# Designing a minibinder for a head-tail adaptor protein

The target is a head-tail adaptor protein from Actinomycetes, or possibly one domain of it.

Target sequence: MSLNQLLTQPLSVQTMGAPTKDAYGDEIPGGLGTPFVVLGFLEQKASVEFQADRDTTVSDWVAHMRVTRLSGATWIPTLIGHLDQITFQGQLFQVNGVPEHAYNPRLQAVSHLICKLVAISG

Starting minibinder: MELESIGPGKNRAVHAKVDKDRVVEILDLSDVEEGKYAVLIFKNDSEDLDEDPGIPIDESMSATLEEAIEYVKKKLGVEIDIEEVKKLLQ

Every structure and binding outcome here is a computed prediction, and none has been measured.

## Around the target's T8, R66, L39 and W75

The R12M/E59R variant's affinity probably sinks far below that of the starting design, our current lead. In the lead, binder R12 hydrogen-bonds to the backbone of target T8 and rests against T8 and P10, while binder E59 lies on target W75. The variant has no reliable docked structure. Methionine cannot donate that hydrogen bond, and arginine reverses the charge at 59, so either swap could be responsible.

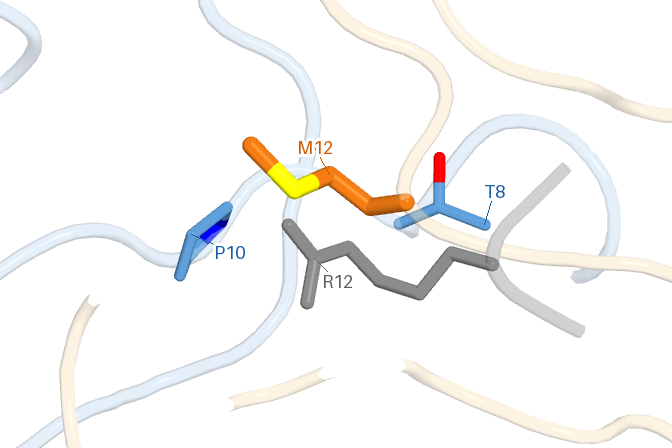
R12M beside target T8 and P10, with the old side chain in gray, the new one in orange and target residues in blue. Each close-up shows one of several predicted models, with close polar atoms joined by dashes; a bond that most other predictions lack is treated as absent in the text.

Once E25S/S46N is in the sequence, affinity is predicted to be much lower. Binder E25 forms a salt bridge with target R66, whereas binder S46 only grazes target R106. A short, neutral serine cannot replace that charge pairing. This is a plausible cause, though the variant docks too uncertainly to tell.

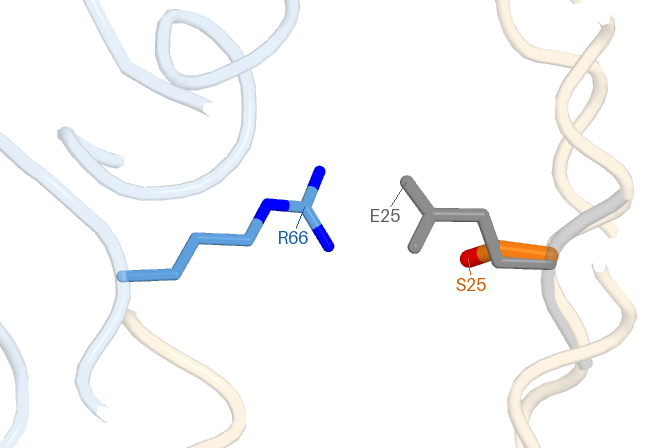
E25S near target R66, with the variant laid onto the earlier design's pose.

For L27A/L40A, the predicted effect on binding is strongly unfavorable. These leucines sit on neighboring binder strands, with L27 against target L39 and L40 against target W75. Alanines would leave much of that greasy surface uncovered, which may be why no convincing complex emerges.

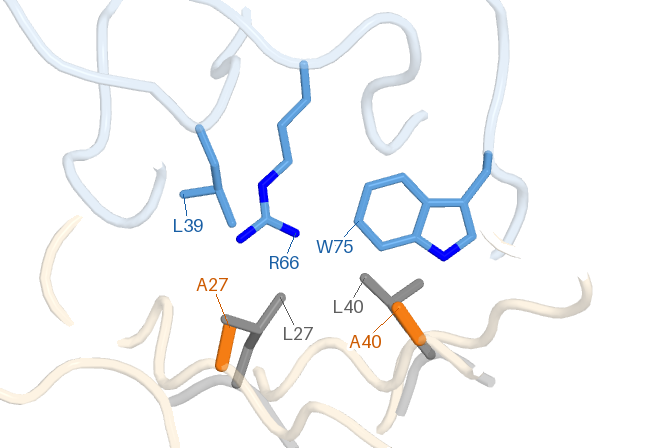
L27A/L40A with target L39, R66 and W75.

The L29F/E59V variant's affinity probably falls well below the lead's, again without a dependable pose. Binder L29 reaches from a loop to target L39, and a rigid phenyl ring may not fit there. At binder 59, valine offers target W75 a shorter side chain and no charge. The two effects cannot be separated.

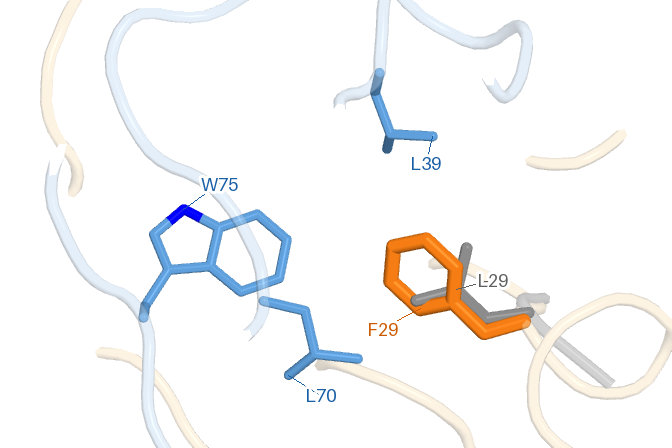
L29F with target L39, L70 and W75.

## The target's N-terminal segment

With G7T/P56T in place, affinity is expected to be about unchanged. Binder G7 makes a backbone hydrogen bond with target Q5, and binder P56 brushes target T68. Neither threonine keeps a stable contact. The binder shifts, however, bringing its H15 against target Q5, F42 against N4 and P53 against L3, which may offset the loss.

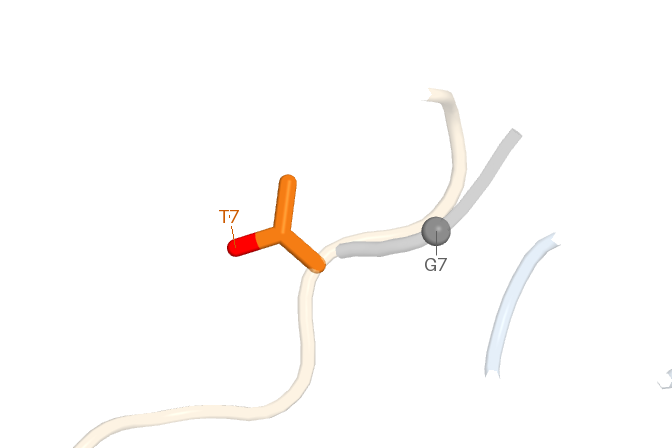
G7T, with the old binder laid onto the new pose and no target residue close enough to draw.

The computed call on E25W/P53S is neutral. Binder 25 trades its salt bridge with target R66 for tryptophan packing on target N4, Q5 and T8. Binder 53 leaves target N4 and only skims L107, V110 and S111.

The pose moves, and binder P8 gains target Q9 and F41, while the binder's R12 hydrogen bond, L29 packing and D45 salt bridge disappear. The R66 pairing therefore seems dispensable when other contacts compensate, but the trade earns nothing and the starting design remains the lead.

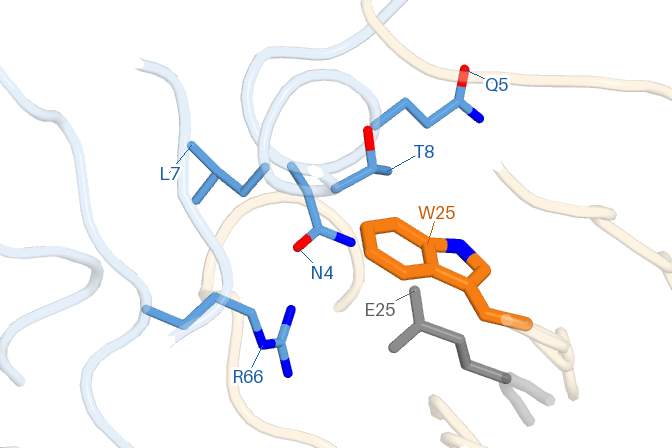
E25W among target N4, Q5, L7, T8 and R66.

## The patch around target L39 and L70

The L27R/M61L variant's affinity probably drops far below the lead's, and its placement is unresolved. Arginine brings a charge to where binder L27 meets target L39, with the positive target R66 nearby. Leucine is a milder change for binder M61, which lies on target L70 and A73. The arginine is the likelier culprit on chemical grounds, but it is not tested alone.

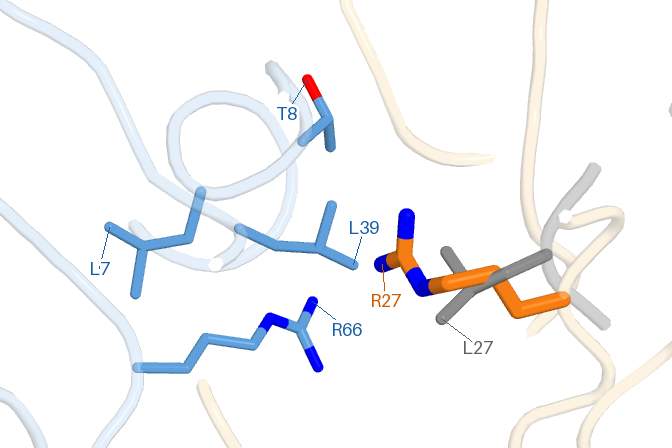
L27R with target L7, T8, L39 and R66.

Once L29V/M61V is in the sequence, predicted affinity is higher, and this variant becomes the current lead. Binder 29 moves from target L39 to L70. Binder 61 keeps target L70 and A73 and adds W75. Elsewhere, binder E33 hydrogen-bonds to the backbone of target G72, and binder I6 reaches target T8. Compact hydrophobic side chains may let these loops settle closer, though the credit belongs to the pair.

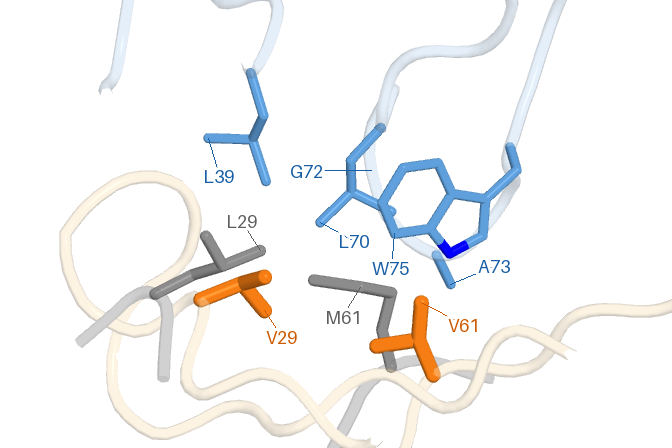
L29V/M61V with target L39, L70, G72, A73 and W75.

## Between the target's N terminus and its R106 loop

For N44D/K75E, the binding prediction is unfavorable. Binder N44 lightly touches target Q5, R106 and L107, and the aspartate holds no lasting contact. Binder 75, in a helix, stays off the interface either way. Binder E51 gains a salt bridge with target R106, but binder D52 loses its hydrogen bond to target N104, and binder I55 slips off target L107 and S111. Those losses may outweigh the gain.

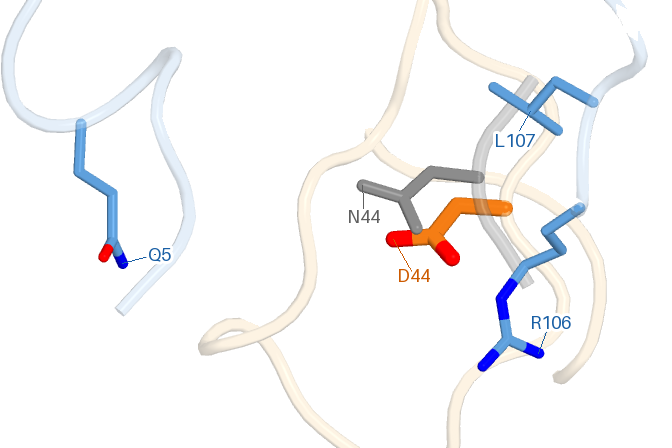
N44D near target Q5, R106 and L107.

The N44D/E51D/P56L variant's affinity probably rises above the lead's, and all three swaps carry forward. This time binder D44 hydrogen-bonds to target S2. Binder 51, which only grazed target N4, makes a backbone hydrogen bond with target L3. Binder 56 gives up target V67 for a faint touch on T68.

Binder E4 and H15 also pick up target M1, and binder G9 bonds to target T8, although the D52 bond to target N104 is lost. A closer hold on the target's N terminus may explain the gain. N44D has now appeared in both a weaker and a stronger predicted binder, so its partner swaps seem to matter.

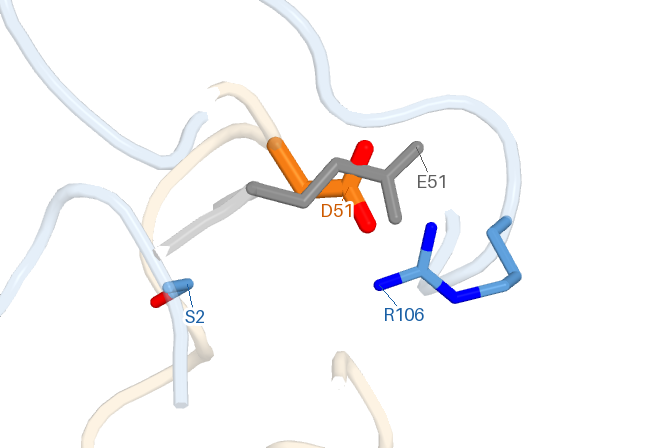
E51D with target S2 and R106.

With E47I/D51N/I55L in the sequence, affinity is expected to be much lower. Binder 47 goes from brushing target M1 to lying on R106, and N51 loses the backbone bond to target L3. Binder I55 spans target L107, A109 and S111, but leucine keeps only L107, suggesting that branching close to the backbone suits this spot. The binder's E4 and H15 also let go of target M1.

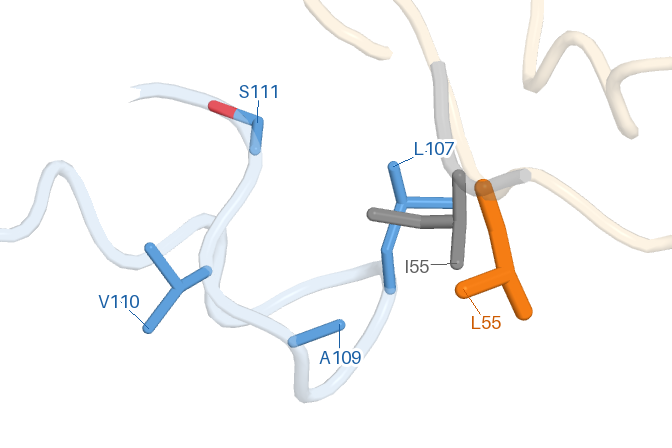
I55L with target L107, A109, V110 and S111.

The computed verdict on D45W/I55Y is strongly unfavorable. Tryptophan removes binder D45's salt bridge with target R106 and makes only glancing contact with S2, N4 and Q5. Tyrosine at binder 55, like leucine, retains just target L107. The binder shifts and its D52 takes over the R106 pairing, but that apparently cannot make up for the reduced packing.

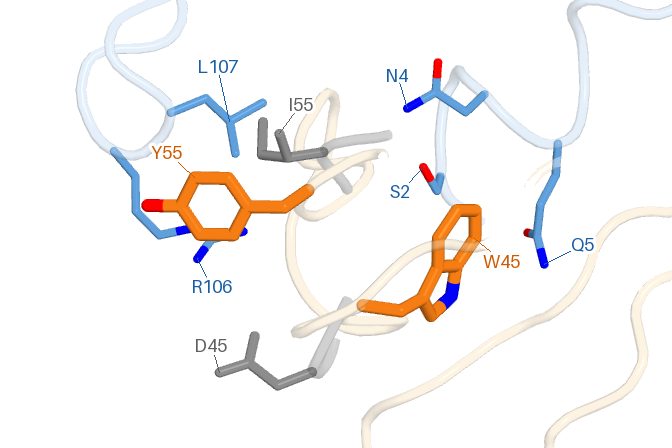
D45W/I55Y with target S2, N4, Q5, R106 and L107, the old binder laid onto the new pose.

The V32Q/D51E variant's affinity probably slips below the lead's. Glutamine at binder 32 still rests on target V37, as valine does. Returning binder 51 to glutamate loses the backbone bond with target L3, and the E4 and H15 contacts with target M1 go too. Since backbone atoms make that bond, aspartate may help by shaping the loop, though V32Q could share in the decline.

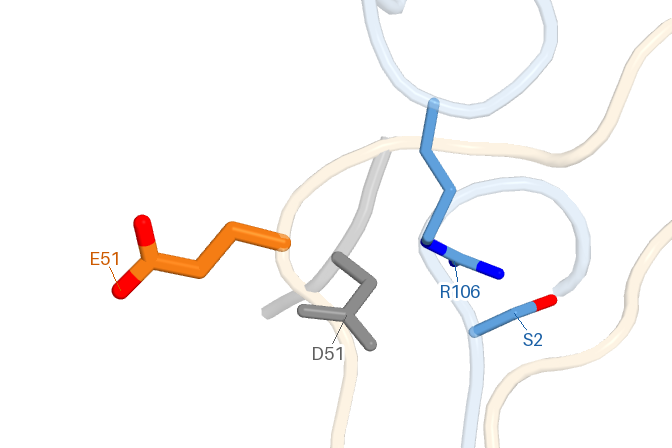
D51E with target S2 and R106.

## Toward target F41, W75 and V37

Once P8L/V61P is in the sequence, modelled affinity is higher, making this the current lead. Binder 8 leaves target L6 and Q9 for F41, whose aromatic ring is a natural partner for leucine. Binder 61 loses its packing on target L70 and A73, with proline just brushing A73, while binder V32 picks up L70.

Binder I6 now meets target M1 in place of E4 and H15, and binder L49 reaches target S2. The new hydrophobic contacts may drive the gain, but neither swap is isolated.

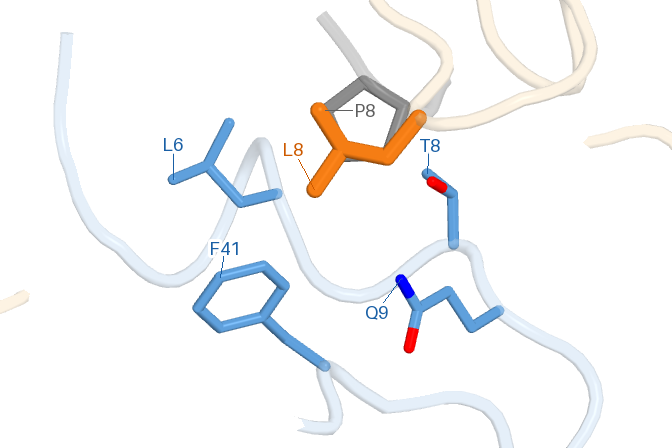
P8L with target L6, T8, Q9 and F41.

For V29A/E59R/S60I, the predicted effect is strongly unfavorable, with no trustworthy pose. Alanine trims binder 29's contact with target L70. Arginine replaces binder E59, which now hydrogen-bonds to target T68 and lies against T68 and W75. Isoleucine adds bulk where the backbone of binder S60 bonds to target W75. Every variant changing E59 has fared badly, though always alongside other swaps.

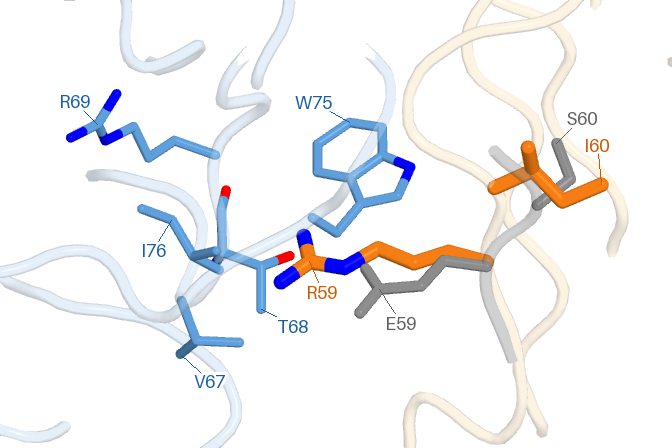
E59R/S60I near target T68, R69 and W75, with the variant laid onto the earlier design's pose.

The H15R/V32E variant's affinity probably sinks far below the lead's, and its docking is uncertain. Binder H15 sits against target Q5, where a longer, charged arginine may fit poorly. Binder V32 covers target V37 and L70, a nonpolar surface where burying glutamate would likely be costly.

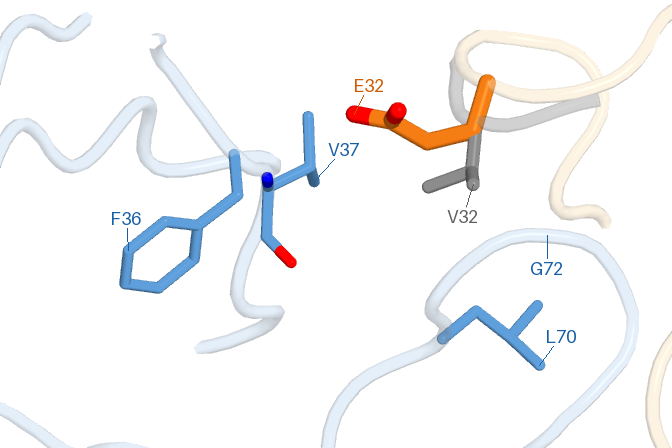
V32E near target F36, V37, L70 and G72, with the variant laid onto the earlier design's pose.

## What this target wants

The best design overall carries P8L/L29V/N44D/E51D/P56L/M61P relative to the start. It is predicted to bind far better than the starting design, with a confidently modelled interface.

Final sequence: MELESIGLGKNRAVHAKVDKDRVVEILDVSDVEEGKYAVLIFKDDSEDLDDDPGILIDESPSATLEEAIEYVKKKLGVEIDIEEVKKLLQ

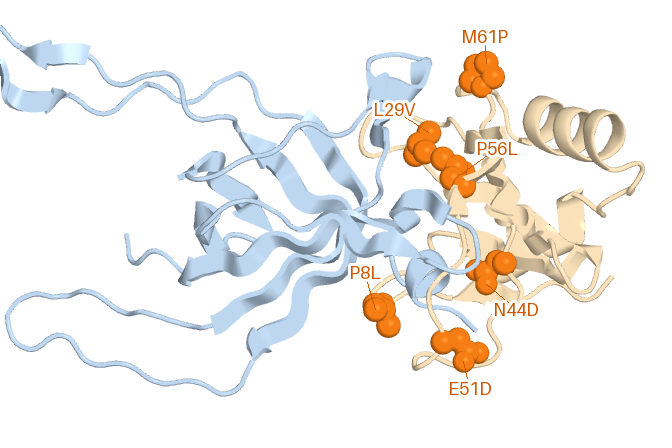
The final complex, with the target in pale blue, the binder in pale orange and side chains that differ from the start as orange spheres.

The predictions favor hydrophobic cover over target V37, L39, L70 and W75, supplied by leucines at binder 27 and 40 and valines at 29 and 32. They also favor leucine at binder 8 against target F41, and isoleucine at 55 across target L107, A109 and S111.

Around that packing, the preferred design uses acidic side chains: binder E25 for target R66, D45 for R106, D44 for S2 and E59 for T68. Binder I6, R12, H15, F42 and L49 line the target's N-terminal segment, and backbone hydrogen bonds tie binder 60 and 62 to target W75 and A73. Aspartate is also favored at binder 51, although it has no notable contact in the final model.

The predictions argue against alanine at binder 27, 29 or 40, an aromatic ring at 29 or 55, and charge at 27 or 32. They also discourage replacing E59 or I55. Because every variant combines swaps, these preferences are firmer for the combinations than for any single residue.